# Fitting an antibody to a charged patch on a DJ-1/PfpI domain protein

This site on a DJ-1/PfpI domain-containing protein from the Fusarium oxysporum species complex posed an electrostatic problem. An acidic loop lay beside a helix mixing basic, acidic and hydrophobic residues, so a charged binder side chain could attract one neighbor while repelling another.

Target: MAFIHVGILVYDYQAIDVVGPVDLLHSANAGFLEVSKVFGPIDNDAISHAPNFIFHHVGITKDPIHLFTSAITLTPTTTVDECPELDIILLGGPNPVGFVLHPKYLDIIRRHINAGKLLFTTCTGSAVLASTGLLDGKNATINHAEYKWAKETYPAVN

Starting antibody Fv: VH: EVQLVESGGGLVKPGGSLRLSCAASGFSFSSYGMNWVRQAPGKGLEWVSYINKRGNLIYYADTVKGRFTISRDNAKNSLYLQMNSLRAEDTAVYYCARGQRRLAVWGQGTTVTVSS VL: DIVMTQSPDSLAVSLGERATINCKSSQSLSLFTKDDNRLTWFQQKPGQPPKLLIYWASDRASGVPDRFSGSGSGTDFTLTISSLQAEDVAVYYCQNDDEENRTFGQGTKLEIK

Backbone model:
């Protein structure tokens, strides 16, 4: 049984940008479907084909981080230095004005992209990634409102 | 307890072949990249090869490229190094080490001697 | 390949005194800023595998005493032992820490004077 390691890089992002996607992915897990049998029958074929996601909230340290919104404080479950090799990285959207990703986050993102692995961004997360230069010359899309701002700020990204 | 244990070292003639193994325990082996590092007698450390957790990203030092093959069996928690066309300069202690970035976990090593 | 050159090749330092080991790389080890250098230090005692001391040029690994510190950026790096202890007798290696092509310095042997 292969596990899919999903890493969420923890910084002051908008809470819904991460909690929403993570909770949806978790809801598809085989273990969650087994627990859900308490509420009614679930097809055993669906469980046998369900993914096995493991979620890592990755910090620079394990110190708690105040998120951008909703007065939520999140404690990382691991660090960049200690986490296993990730299959998927998720970047939430911070306030894009003046925000800069920590160099250790840039390193793990660079290695992830160079390995051809899946990277997901929500909201302003794509603009933050574009600011790194790691996507220069690559195709990327963002929502319409962010597109105008991103194009004016990071013209090298296609 | 996190452990890496190398085996398969021995005496082999130049031009011969040898297969090293590294058995992992105490951690999720299938979740980490792995390395081979060697040290010739009385000499410094030399990185040999890297393999990522799925085995689809592999790097070699130029000194061993084309002669050595790194592989892994995640079901058996084992890392391997197939060494072909061995030369006297391949004589060393061979360590396996865990990590994609920093190498924090090392085995005790297995000795390979290439001599006529 | 990035060539890593250590100096000196060996040194002898009195107990309780400061020991300094230098490492120079043929290319910059910084990724994005002056504070993101992929430079790692290892300690190796006779008959033992290497032990991780310092990574990211200045971050101490878990369980490493405060007397060990790393500094430097770009191409020039230093390992400092502020007050030498008997158990610090070892060979020390710097390393360019990159999964694509890791390279080590030639090593520096530290002895008690």
């Amino acid at each position: 049984m292969a596990f899919i390691h999903v890493g969420i890089l923890v910084y002051d992002y908008q809470a819904i940008d991460v909690v929403g996607p993570v909770d949806l992915l978790h809801s598809a897990n085989a273990g969650f479907l087994e627990v859900s049998k308490v509420f009614g029958p679930i097809d055993n074929d669906a469980i046998s084909h369900a993914p096995n996601f493991i979620f890592h909230h990755v910090g620079i340290t394990k110190d708690p981080i105040h998120l951008f919104t909703s007065a939520i404080t999140l404690t990382p479950t691991t660090t960049v230095d200690e986490c296993p090799e990730l299959d998927i990285i998720l970047l939430g959207g911070p306030n894009p004005v003046g925000f800069v990703l920590h160099p250790k986050y840039l390193d793990i993102i660079r290695r992830h992209i160079n390995a051809g692995k899946l990277l997901f961004t929500t909201c302003t997360g794509s603009a933050v990634l574009a600011s790194t230069g790691l996507l220069d010359g690559k195709n990327a899309t963002i929502n319409h409102a962010e597109y105008k701002w991103a194009k004016e700020t990071y013209p090298a990204v296609n | 307890e996190v452990q890496l244990v190398e085996s398969g070292g021995g005496l082999v003639k130049p031009g011969g072949s040898l297969r090293l193994s590294c058995a992992a325990s105490g951690f999720s082996f299938s979740s980490y990249g792995m390395n081979w590092v060697r040290q010739a007698p009385g000499k410094g450390l030399e990185w040999v090869s890297y393999i990522n957790k799925r085995g689809n990203l592999i790097y070699y030092a130029d000194t061993v490229k084309g002669r050595f093959t790194i592989s892994r069996d995640n079901a058996k928690n084992s890392l391997y190094l197939q060494m072909n066309s061995l030369r006297a300069e391949d004589t060393a202690v061979y360590y396996c080490a865990r990590g994609q970035r920093r190498l924090a976990v090392w085995g005790q090593g297995t000795t390979v001697t290439v001599s006529s | 390949d990035i060539v890593m050159t250590q100096s000196p090749d060996s040194l002898a330092v009195s107990l309780g005194e400061r020991a300094t080991i230098n490492c120079k790389s043929s290319q910059s080890l910084s990724l994005f800023t002056k504070d993101d250098n992929r430079l790692t230090w290892f300690q190796q005692k006779p008959g033992q595998p290497p032990k991780l001391l310092i990574y990211w040029a200045s971050d101490r690994a878990s369980g490493v005493p405060d007397r060990f510190s790393g500094s430097g950026s770009g191409t020039d790096f230093t390992l400092t032992i502020s007050s030498l202890q008997a158990e610090d007798v070892a060979v020390y290696y710097c390393q360019n820490d990159d999964e694509e092509n890791r390279t080590f310095g030639q090593g520096t042997k530290l002895e008690i004077k």

All structures here were computed, and the binding outcomes were predictions from those models, not measurements. Numbering runs sequentially along each chain, and the baseline means the best design so far.

## Step 1

The model suggested that heavy Arg54 to Tyr, heavy Arg102 to His and light Thr33 to Ile greatly loosened binding versus the starting design. Heavy Arg102 had hydrogen-bonded to the backbone of target Asp81, while the other two only grazed the surface. The variant could not be placed reliably, leaving its contacts unknown.

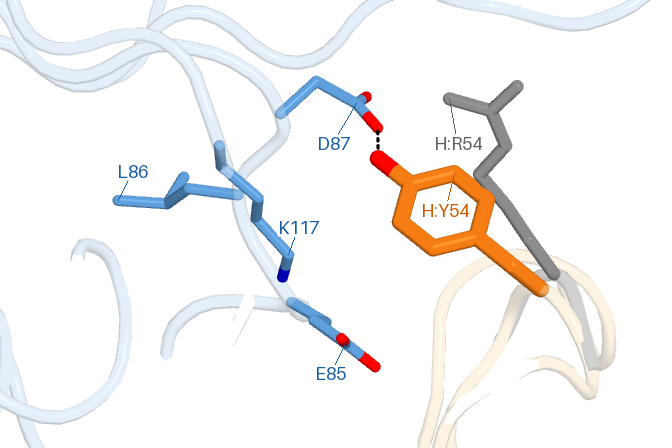
Heavy Arg54 to Tyr near target Glu85 and Asp87, with the old side chain gray, the new one orange and target residues blue. The close-ups each come from a single predicted structure, whose polar contacts are dashed; the discussion ignores those that don't recur across predictions.

## Step 2

Against the baseline, heavy Lys53 to Phe and heavy Arg54 to Val were predicted to make a far poorer binder. Lys53 had formed a salt bridge with target Asp87 and hydrogen-bonded with Glu85. No dependable complex emerged, but removing positive charge beside this acidic loop was a plausible cause.

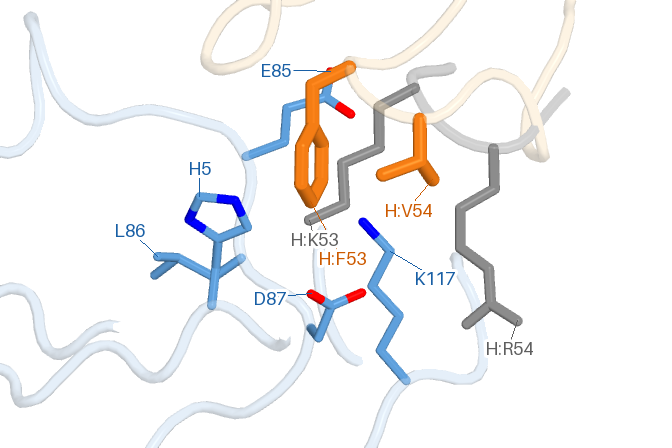
Heavy Lys53 to Phe and Arg54 to Val near target Glu85 and Asp87.

## Step 3

Heavy Ser31 to Leu, Tyr32 to Arg and Tyr50 to His probably left binding about as tight, by prediction, so the baseline stayed. Leu31 replaced a hydrogen bond to target His5 with packing and kept the backbone bond to Glu85. Arg32 traded contact with target Pro84 for hydrogen bonds to the Glu82 and Cys83 backbone, while His50 made no lasting contact. These exchanges may have canceled out.

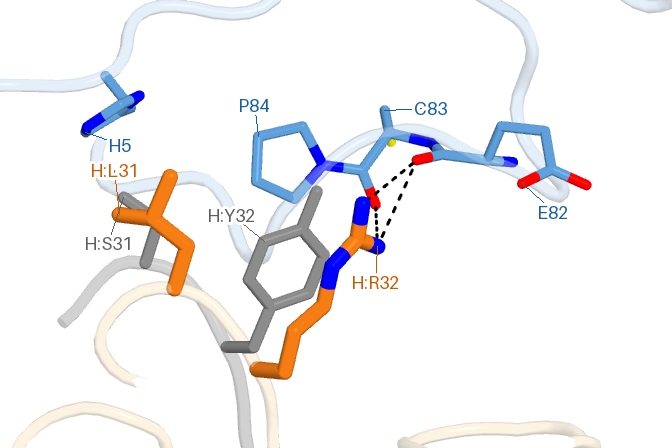
Heavy Ser31 to Leu and Tyr32 to Arg beside target His5, Glu82, Cys83 and Pro84.

## Step 4

Introducing heavy Ser31 to Asp, Arg101 to Tyr and Ala104 to Gly was expected to lower binding. Tyr101 lay against target Ile108 and Arg111 but gave up the salt bridge to Asp107. Asp31 preserved the serine's hydrogen bonds, and Gly104 stayed off the target. The lost bridge or the extra acid near target Glu85 could have contributed.

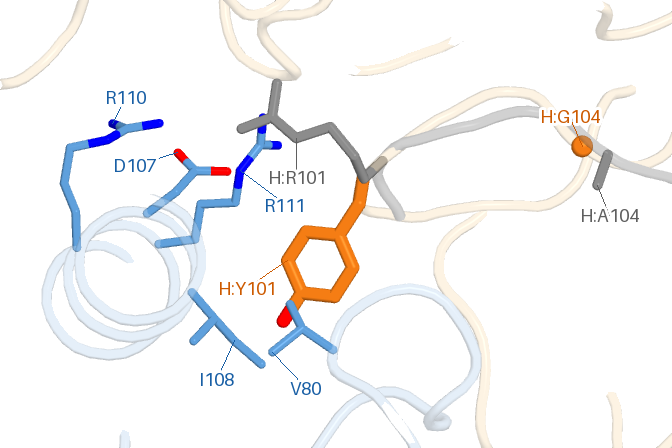
Heavy Arg101 to Tyr and Ala104 to Gly, with target Asp107, Ile108 and Arg111.

## Step 5

Carrying heavy Tyr32 to Leu and light Phe32 to Asp, the binder formed a far weaker predicted interaction than the baseline. The tyrosine had rested on target Pro84, and the phenylalanine on Leu106, Arg110 and Leu134. The new geometry was uncertain, although a carboxylate would presumably be costly to bury against leucines.

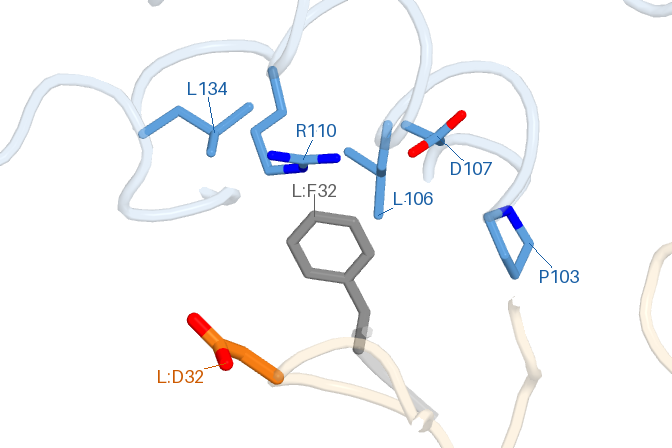
Light Phe32 to Asp, overlaid on the earlier pose, near target Leu106, Arg110 and Leu134.

## Step 6

Modeling suggested that heavy Ser31 to Gln, heavy Arg102 to Glu and light Phe32 to Ile sharply loosened binding. No trustworthy arrangement was found. Judging from the old contacts, heavy Glu102 would have faced a like charge in target Asp81, and light Ile32 might have covered Leu106 and Leu134 less well than the ring.

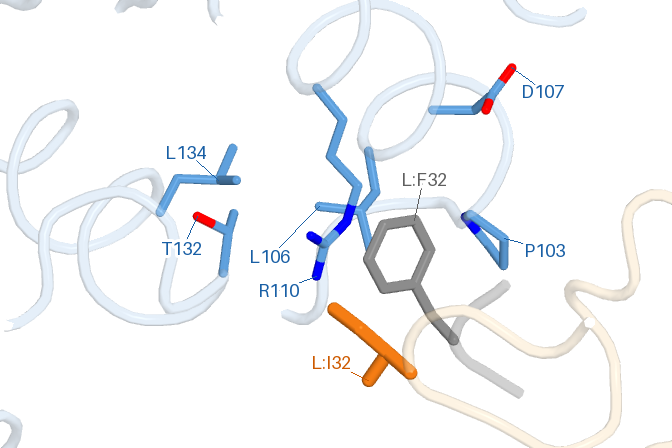
Light Phe32 to Ile near target Leu106, Arg110 and Leu134.

## Step 7

Heavy Arg101 to Met, light Arg38 to Leu and light Tyr55 to Trp were predicted to make a better binder, which became the baseline. Heavy Met101 lost the bridge to target Asp107 but nestled among Val80, Asp107, Ile108 and Arg111. Light Leu38 removed a positive charge near target Arg110. Light Trp55, in the framework, gave up a hydrogen bond to target Asp81 and spanned Asp81 and Lys104. Less repulsion and broader packing were both plausible, but no edit was isolated.

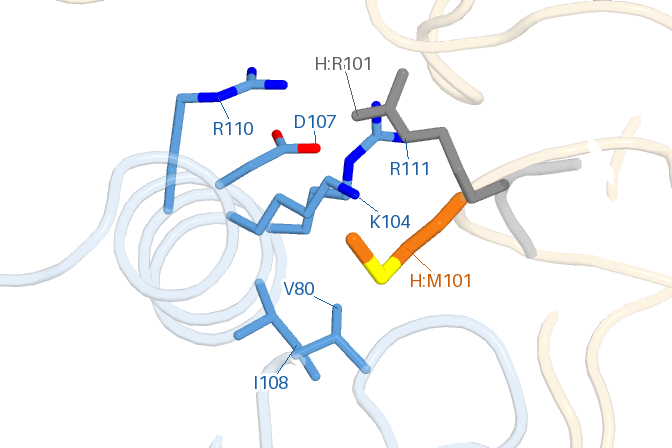
Heavy Arg101 to Met among target Val80, Asp107, Ile108 and Arg111.

## Step 8

In the model, heavy Tyr50 to Pro, light Asp97 to Asn and light Asp98 to Asn probably left binding about as tight, and they were not kept. Light Asn97 retained a backbone hydrogen bond to target Arg111, Asn98 lost the salt bridge to Arg110, and heavy Pro50 made no steady contact. That bridge seemed dispensable here.

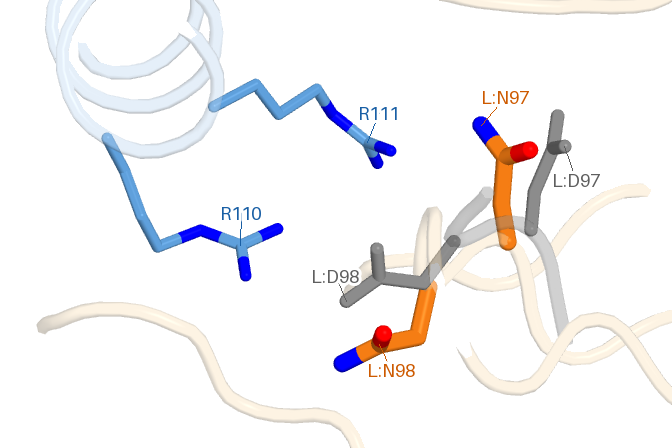
Light Asp97 and Asp98, each changed to Asn, beside target Arg110 and Arg111.

## Step 9

Introducing heavy Ser31 to Asp, heavy Tyr32 to Gln and light Asp59 to Tyr was expected to lower binding severely. The variant had no reliable placement. The edits removed the ring on target Pro84 and the salt-bridge partner of Lys104 while adding an acid near Glu85, any of which might have hurt.

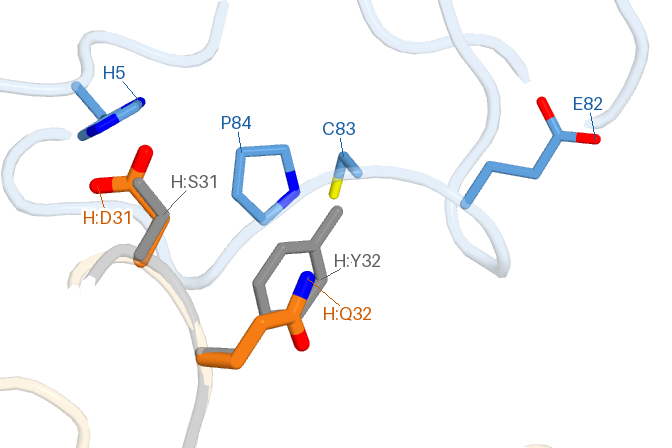
Heavy Ser31 to Asp and Tyr32 to Gln, overlaid on the earlier pose, near target His5 and Pro84.

## Step 10

Carrying heavy Arg102 to Leu and light Glu100 to Tyr, the binder formed a stronger predicted interaction and became the baseline. Heavy Leu102 still leaned on target Asp81, without the arginine's salt bridge. Light Tyr100, like the glutamate, only brushed target Asn114. Meanwhile heavy Gln100 shifted from target Arg111 to hydrogen-bond with the Cys83 and Pro84 backbone. These contacts did not clearly explain the gain.

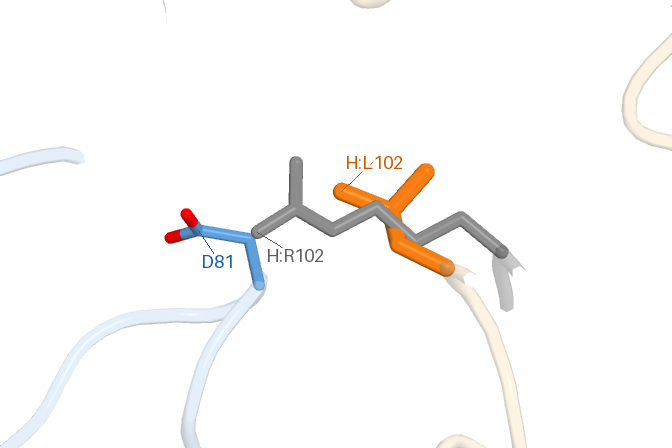
Heavy Arg102 to Leu beside target Asp81.

## Step 11

The modeled complex suggested that heavy Ser31 to Ala, Gln100 to Gly and Met101 to Arg tightened binding, and all were carried forward. Arg101 recovered the salt bridge to target Asp107 and lay along Asp81 and Arg111, despite the latter's like charge. Ala31 kept only the backbone bond to target Glu85, and Gly100 lost the glutamine's contacts. Glycine's flexibility may have helped the loop seat the arginine.

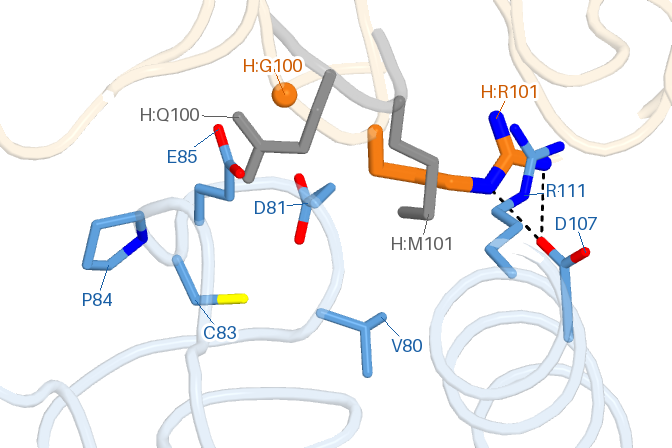
Heavy Met101 to Arg and Gln100 to Gly near target Asp81, Glu85, Asp107 and Arg111.

## Step 12

Against the baseline, the reversions light Leu38 to Arg, Trp55 to Tyr and Tyr100 to Glu were predicted to make a far poorer binder. Arg38 put positive charge near target Arg110 and Arg111, Tyr55 touched Asp81 but no longer Lys104, and Glu100 made no lasting contact. Repulsion and reduced packing were likely causes, consistent with step 7.

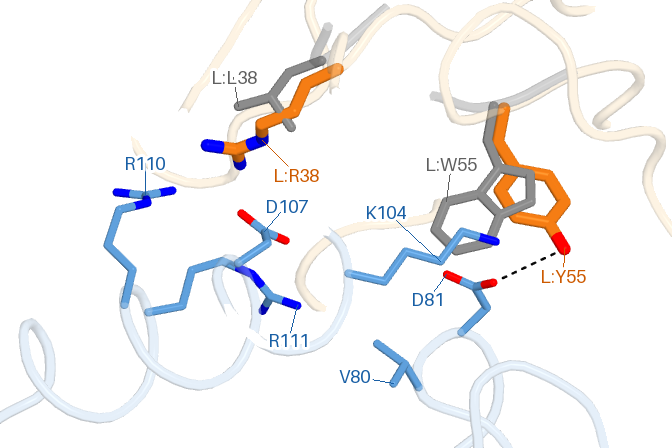
Light Leu38 to Arg and Trp55 to Tyr, with target Asp81, Lys104, Arg110 and Arg111.

## Step 13

Heavy Arg101 to Gln, light Phe32 to Ser and light Tyr100 to Met probably left binding much looser, according to the prediction. Heavy Gln101 offered target Asp107 a hydrogen bond instead of a salt bridge. Light Ser32 scarcely reached target Leu106, where the ring had covered Pro103, Leu106 and Asp107. Light Met100 lost only a glancing contact, making the other two edits likelier causes.

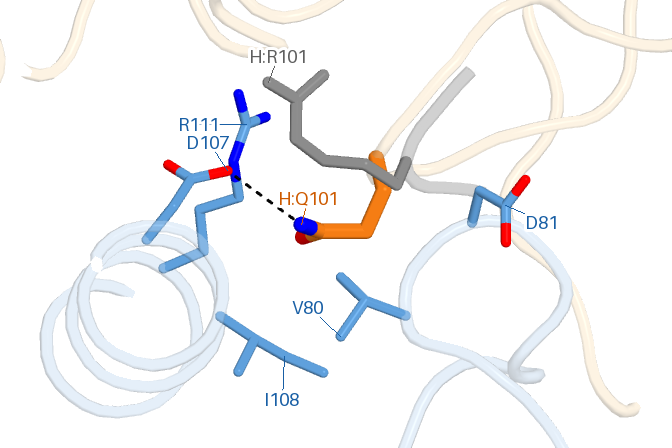
Heavy Arg101 to Gln near target Asp81, Asp107 and Arg111.

## Step 14

Introducing heavy Tyr50 to Phe, light Leu31 to Ile and light Trp55 to Val was expected to lower binding. Light Ile31 kept target Asp107 but lost Arg110, and light Val55 lost Lys104 and hardly reached Asp81. Heavy position 50 remained peripheral, so thinner light-chain packing seemed the best explanation.

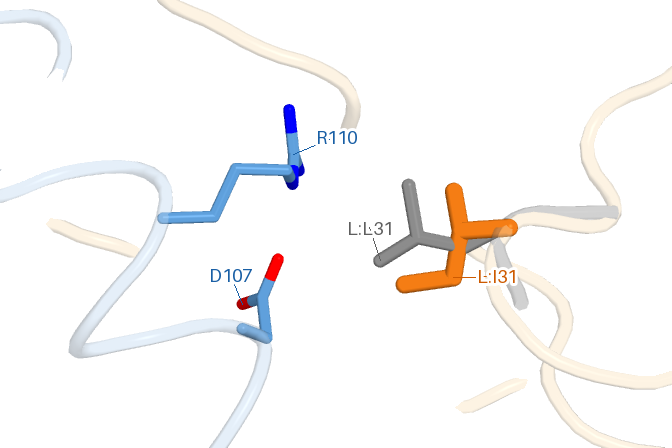
Light Leu31 to Ile beside target Asp107 and Arg110.

## Step 15

Carrying light Leu38 to Lys and light Tyr100 to Ile, the binder formed a weaker computed interaction than the baseline. Both positions went from marginal contact to nothing steady, while target Arg110 lost its contacts with light Leu31 and Asp98. The added positive charge may have disturbed that arginine.

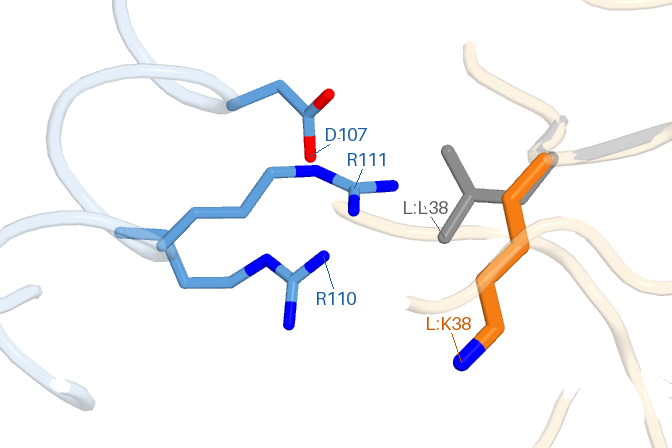
Light Leu38 to Lys near target Asp107, Arg110 and Arg111.

## The resulting design and its lessons

The best design came from step 11 and was predicted to bind far better than the start, with a confidently modeled interface. It carried heavy Ala31, Gly100 and Leu102, and light Leu38, Trp55 and Tyr100.

Final Fv: VH: EVQLVESGGGLVKPGGSLRLSCAASGFSFSAYGMNWVRQAPGKGLEWVSYINKRGNLIYYADTVKGRFTISRDNAKNSLYLQMNSLRAEDTAVYYCARGGRLLAVWGQGTTVTVSS VL: DIVMTQSPDSLAVSLGERATINCKSSQSLSLFTKDDNLLTWFQQKPGQPPKLLIWWASDRASGVPDRFSGSGSGTDFTLTISSLQAEDVAVYYCQNDDEYNRTFGQGTKLEIK

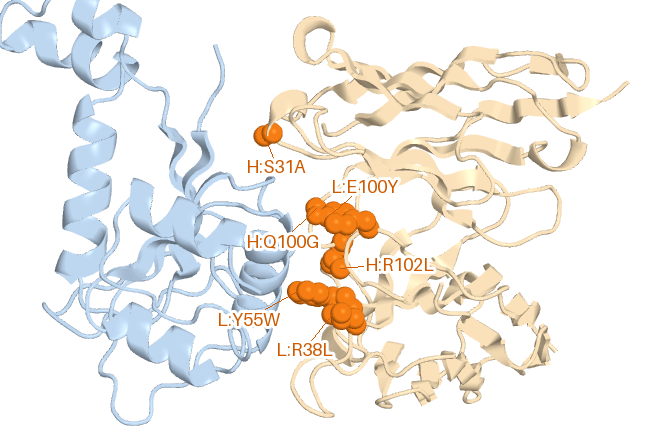
The final complex, with the target pale blue, the binder pale orange and side chains that differ from the start as orange spheres.

Because edits came in groups, preferences at single positions remained inferences. The predictions favored charges with a direct partner: heavy Lys53 and Arg54 at target Asp87, light Asp59 at target Lys104, and heavy Arg101 at target Asp107, although methionine also served there.

Elsewhere they favored aromatic or aliphatic side chains, even over charged residues. Light Leu31, Phe32, Trp55 and Trp56 covered the target helix, while heavy Tyr32 and Leu102 rested on target Pro84 and Asp81. Heavy position 31 held target Glu85 through its backbone, so alanine sufficed.

The predictions disfavored designs with positive charge at light 38, acids facing the acidic loop, hydrophobic replacements for heavy Lys53 and Arg54, or smaller side chains in place of light Phe32 and Trp55.